Q: The target is an HdeA/HdeB family protein from Desulfovibrio: MKKLLLLCFLAFSLTGPALADEKIDPAAFICAELVALPTTPFEALQIDGYASAAIGNTVADPQIMALLLEQVYLACQTEPTEKVLTFWQEIRKTMPNTDESPWRADKTTCGDYSANEEDGSGFVIWLDGYNRQKSGKPASVLESDATLNAFLKSCADQPKTLLLDVLGKNAK

The starting minibinder is: NELEKKEEQPEKIVELKDLIERAKKGEVPIEEVLEELESIFKDKLEEKKDSPEYGEALERLERFKRKIINLLNQ

Modelled complex:
Amino acid sequence: MKKLLLLCFLAFSLTGPALADEKIDPAAFICAELVALPTTPFEALQIDGYASAAIGNTVADPQIMALLLEQVYLACQTEPTEKVLTFWQEIRKTMPNTDESPWRADKTTCGDYSANEEDGSGFVIWLDGYNRQKSGKPASVLESDATLNAFLKSCADQPKTLLLDVLGKNAK
Amino acid sequence: NELEKKEEQPEKIVELKDLIERAKKGEVPIEEVLEELESIFKDKLEEKKDSPEYGEALERLERFKRKIINLLNQ
């Protein structure tokens, strides 16, 4: 389980072009889709970021992802036409964070991201989902390679600025 | 009613998943996958026909269809 969580977080955060092509709409995701198609770590991270913003959770917690996904799958199997987000939000509320993750929407700066880029790429995907909920707009830094690169360059110039704030200014 | 609903829905999702995998291999036409998808949604869409949720449900179905078409045309 720990290895699967780590591989999920790391394996799908490797390339910018692939990340930019995989933007999803967490609010439109349906249960039949989640159950019938393999859910990618990219999709799960964006959904969890979006759901977390909606319920007031600022922590990206990779240690609970496998259990959370399993419970959402179980709920979705009996309701294929319902929104995944409805079950995701309800179930996420019941799961306390298991560890003090450094990945926090309200604290992680661009400098913190730069210091841990290997693990931080998954947090950017999560935070992109978080920002879409908070802003109420479909804007994303994953819209294109150019948008993602502009965000990363802007972040590198502002190490003390909150990662979420730079992401919000660069999302399109 | 609810018992029938529960038993039918899990079985249809498993069948849809299997059809998608077969269609990726060229064993099943994409039209059969889309027909099964519409079968899963048929009763739920009919329940929502006169509600504000109908438009949203149609949008979700269309988005999922496009995703399947894109997946299978690769």

A: All the structures and binding outcomes here are computed predictions, and none is a measurement.

Q: What does K67Y do in the first trial?

A: It is expected to hurt, so the start remains the running best. K67, on binder helix 3, lies against target E33 and L37 and forms salt bridges with E33 and E43. The tyrosine variant has no reliable pose, plausibly because this acidic patch needs a positive partner.

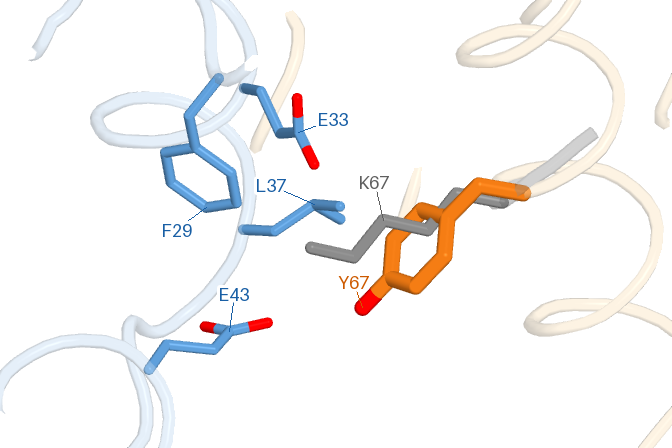
K67Y overlaid on the earlier pose, with the old side chain gray, the new one orange, and target F29, E33, L37 and E43 blue. In every panel, a dashed line is a polar contact in that particular model; only those that persist from model to model count as bonds in the text.

Q: And K44R, on helix 2?

A: That is expected to make little difference, and it is not kept. Like lysine, arginine pairs with target E79 and touches T81, though binder R63 loses its bonds to target E33 and the A28 backbone.

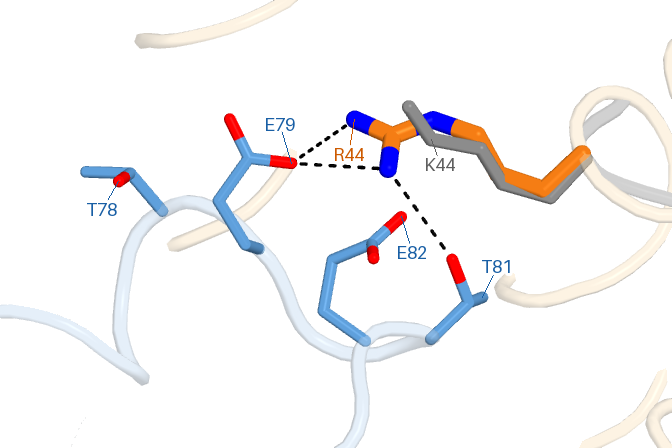
K44R near target E79 and T81, with the old binder overlaid on the new pose.

Q: What about F41S?

A: It is expected to help and becomes the running best. On helix 2, phenylalanine covers target I30, A32 and T81, while serine only grazes T81. Binder K44 gains contact with target P80, and binder L45 with T81. The helix may settle differently, but the contacts don't clearly explain the gain.

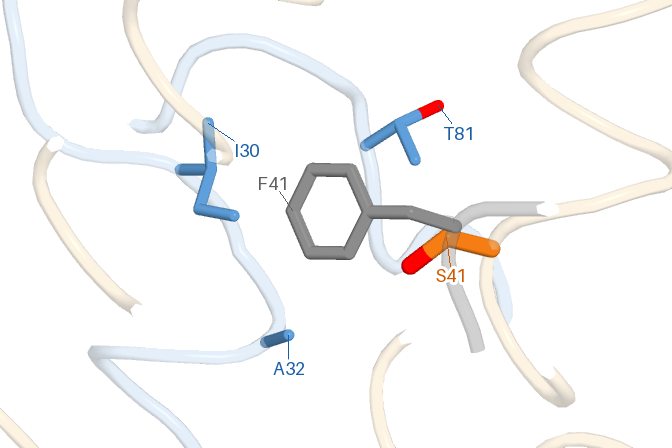
F41S beside target I30, A32 and T81.

Q: With S41 in place, how do P10F and K44R fare?

A: The pair is expected to hurt and is dropped. On helix 1, proline touches target Q77 and T78, whereas phenylalanine keeps only Q77. Binder R44 retains the bridge to target E79 and bonds to the T78 backbone, but leaves P80. Since K44R alone is neutral in the starting design, P10F is the likelier cause.

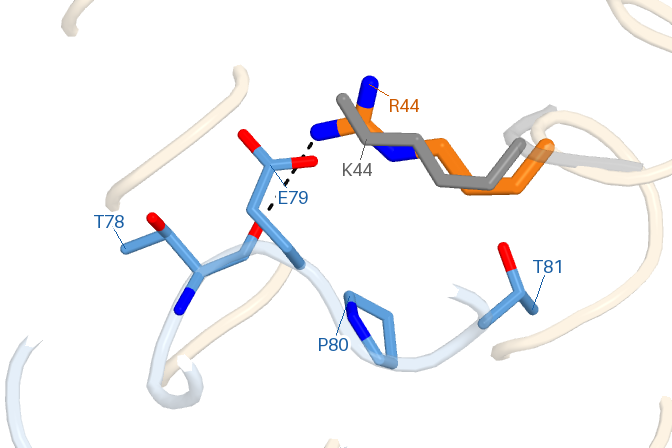
K44R among target T78, E79, P80 and T81.

Q: What comes of R63N with F64K?

A: They are expected to hurt badly, and neither stays. On helix 3, R63 pairs with target E33, while F64 nestles among target I30, A32, E33 and L37. The variant cannot be placed with confidence. Removing a salt bridge and putting a charge on a largely hydrophobic patch could both contribute.

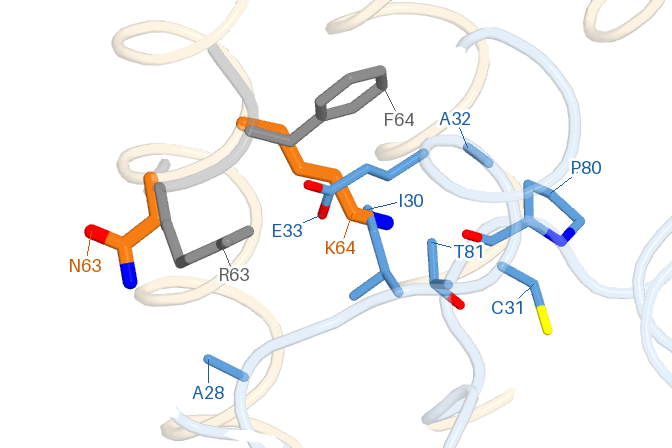
R63N and F64K overlaid on the earlier pose, near target A28, I30, A32 and E33.

Q: How about K48R, R60Q, F64G and L71E together?

A: This set is expected to hurt greatly and is discarded, with no dependable pose emerging. In the running best, binder K48 pairs with target E82, binder R60 bonds to the backbone of target A27, and binder L71 skims target L37. Glycine removes the F64 ring and may loosen the helix, but the trial isolates no single edit.

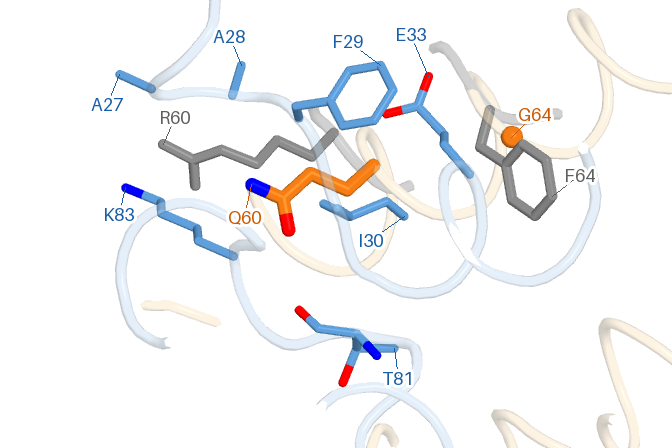
R60Q and F64G near target A27, I30, E33 and K83.

Q: And F64L alone?

A: It is expected to hurt severely, so F64 stays. Leucine is hydrophobic too, yet the variant finds no convincing pose. The patch around target I30, A32 and L37 seems to need the broad, flat ring.

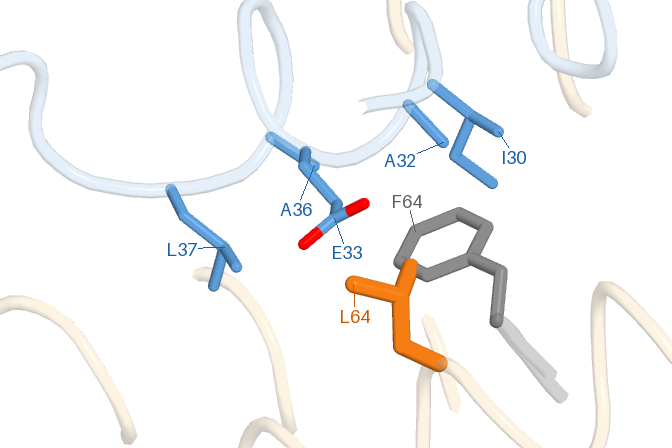
F64L facing target I30, A32, E33 and L37.

Q: What does F64I do?

A: This too is expected to hurt badly and is set aside. The placement is again uncertain, which suggests that a branched aliphatic side chain cannot reproduce the ring's packing.

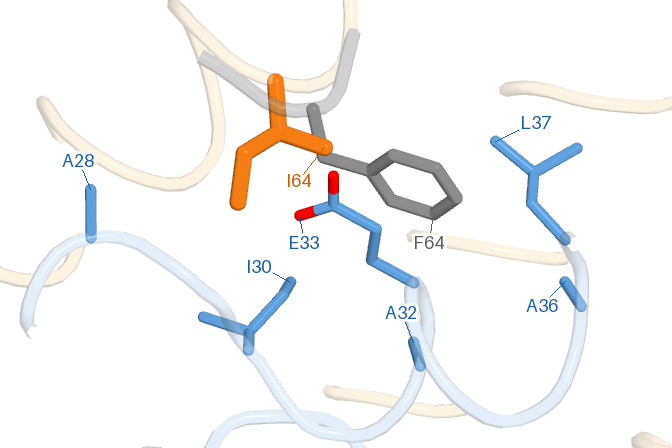
F64I overlaid on the earlier pose, beside target I30, A32, E33 and L37.

Q: What about P10K?

A: The edit is expected to help, and it joins S41 in the running best. Lysine keeps proline's contacts with target Q77 and T78. Binder K6 and Q9 now reach target T78, and Q9 also meets P80, while binder I13 leaves target Q77 and P80. Losing proline may let helix 1 adjust, though the P10F trial suggests the replacement matters too.

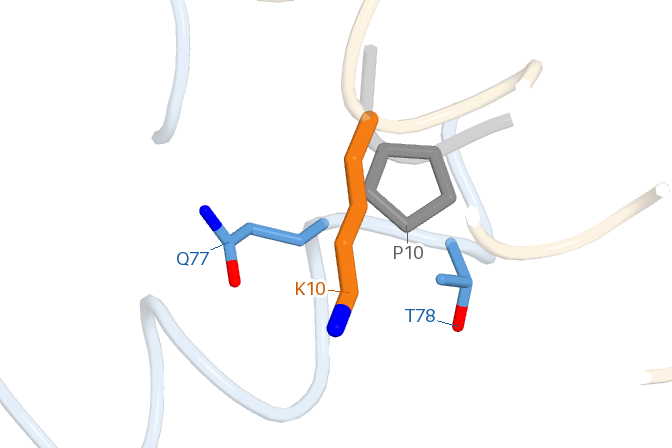
P10K beside target Q77 and T78.

Q: How do I13V, I40V, L61K and F64L fare together?

A: They are expected to hurt greatly, and none is carried forward. The binder adopts a different pose. Its V13 keeps target V35 and adds P80, its position 40 moves from target P80 to A36, and its position 61 from target I30 to L37. Binder L64 holds only target A32 and E33. F64L is damaging alone, so it could account for much of this.

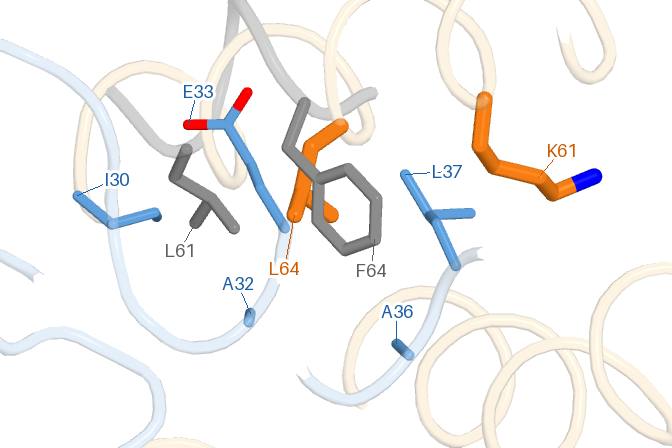
F64L and L61K near target I30, A32, E33 and L37.

Q: And R60S with F64V?

A: These are expected to hurt heavily, leaving the running best unchanged. The pose shifts: binder S60 bonds to target Q77 instead of the A27 backbone, and binder V64 abandons the ring's patch for target V35. Binder K17 and I20 lose target A36 and L37, respectively, consistent with a missing anchor.

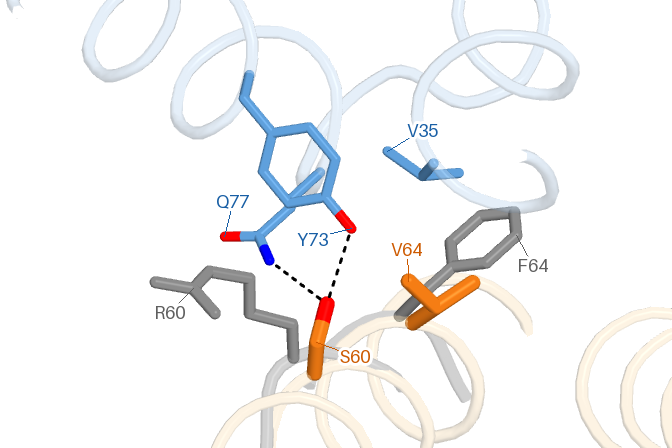
R60S and F64V near target V35, Y73 and Q77, with the old binder overlaid on the new pose.

Q: What do K5R and I40V do?

A: Together they are expected to help, and both enter the running best. Neither lysine nor arginine at position 5, on helix 1, touches the target steadily, and valine on helix 2 rests on target P80 as isoleucine does. The contacts leave this gain unexplained.

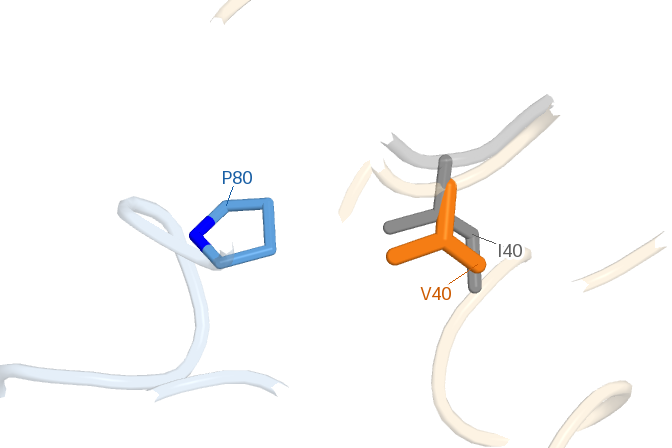
I40V against target P80.

Q: How about K44Y and R60I?

A: That combination is expected to hurt and is not kept. Binder Y44 touches target I30 and T81 but forfeits the E79 salt bridge. Binder I60 still meets target A28 and I30 and avoids the like charge of K83, but cannot bond to the A27 backbone. The lost polar contacts may outweigh that relief, even with binder K6 now pairing with target E79.

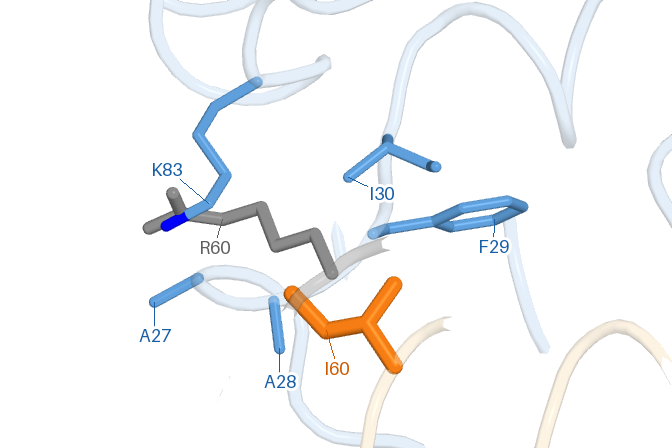
R60I near target A27, A28, I30 and K83.

Q: What happens with V14L, V40I, S41F and N70R?

A: They are expected to help, giving a new running best. On helix 3, R70 forms salt bridges with target D21 and E22, where asparagine has no steady contact. The restored binder F41 covers target I30, A32 and T81 again, and binder I40 keeps target P80. On helix 1, L14 newly brushes target V35, Y73 and Q77. Binder R5 also replaces K44 as the partner of target E79. The added charge pairs are a plausible reason, but no edit can be credited alone, especially as two reverse changes from favorable trials.

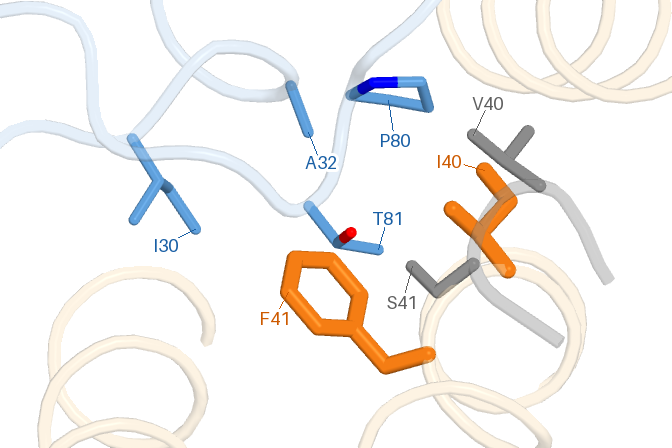
S41F and V40I beside target I30, A32, P80 and T81.

Q: And K44N, R66I, K67E and R70K?

A: This group is expected to hurt greatly and is dropped. Binder N44 hydrogen-bonds to target T81 but gives up a salt bridge with E82. Binder I66 and K70 have no steady contact, ending their positions' bridges to target E22 and, for position 70, D21. Binder E67 loses the bridges to target E33 and E43. Stripping positive charge from a face that meets acidic residues probably explains the drop.

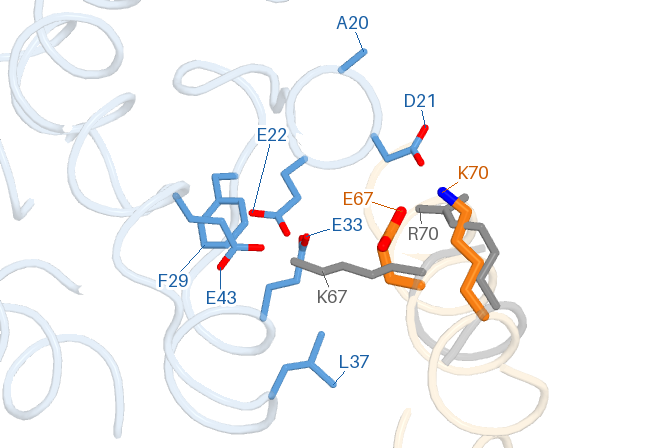
K67E and R70K near target D21, E22, E33 and E43.

Q: Which design is best overall?

A: The one from the V14L, V40I, S41F and N70R trial, which is predicted to be far better than the start. Its net edits are K5R, P10K, V14L and N70R: NELERKEEQKEKILELKDLIERAKKGEVPIEEVLEELESIFKDKLEEKKDSPEYGEALERLERFKRKIIRLLNQ

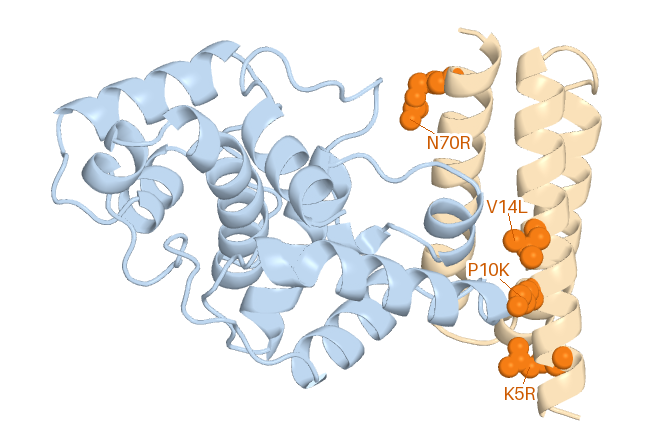
The final complex, with the target pale blue, the binder pale orange, and side chains that differ from the start as orange spheres.

Q: What does this target want from a binder?

A: The predictions favor phenylalanine at binder position 64, against target I30, A32, E33 and L37, with positive side chains nearby: K67 for target E33 and E43, and R63, R66 and R70 for the target's D21 and E22 patch. Hydrophobic binder I13, L16 and I20 cover target V35 to L37, while binder K10 lies along target Q77 and T78. Binder R5 and K44 pair with target E79 and E82, respectively. Binder positions 40 and 41 look more tolerant, with preferences that may depend on the surrounding sequence.

The predictions argue against replacing F64, even with leucine or isoleucine, and against removing or reversing the positive charge at binder position 67.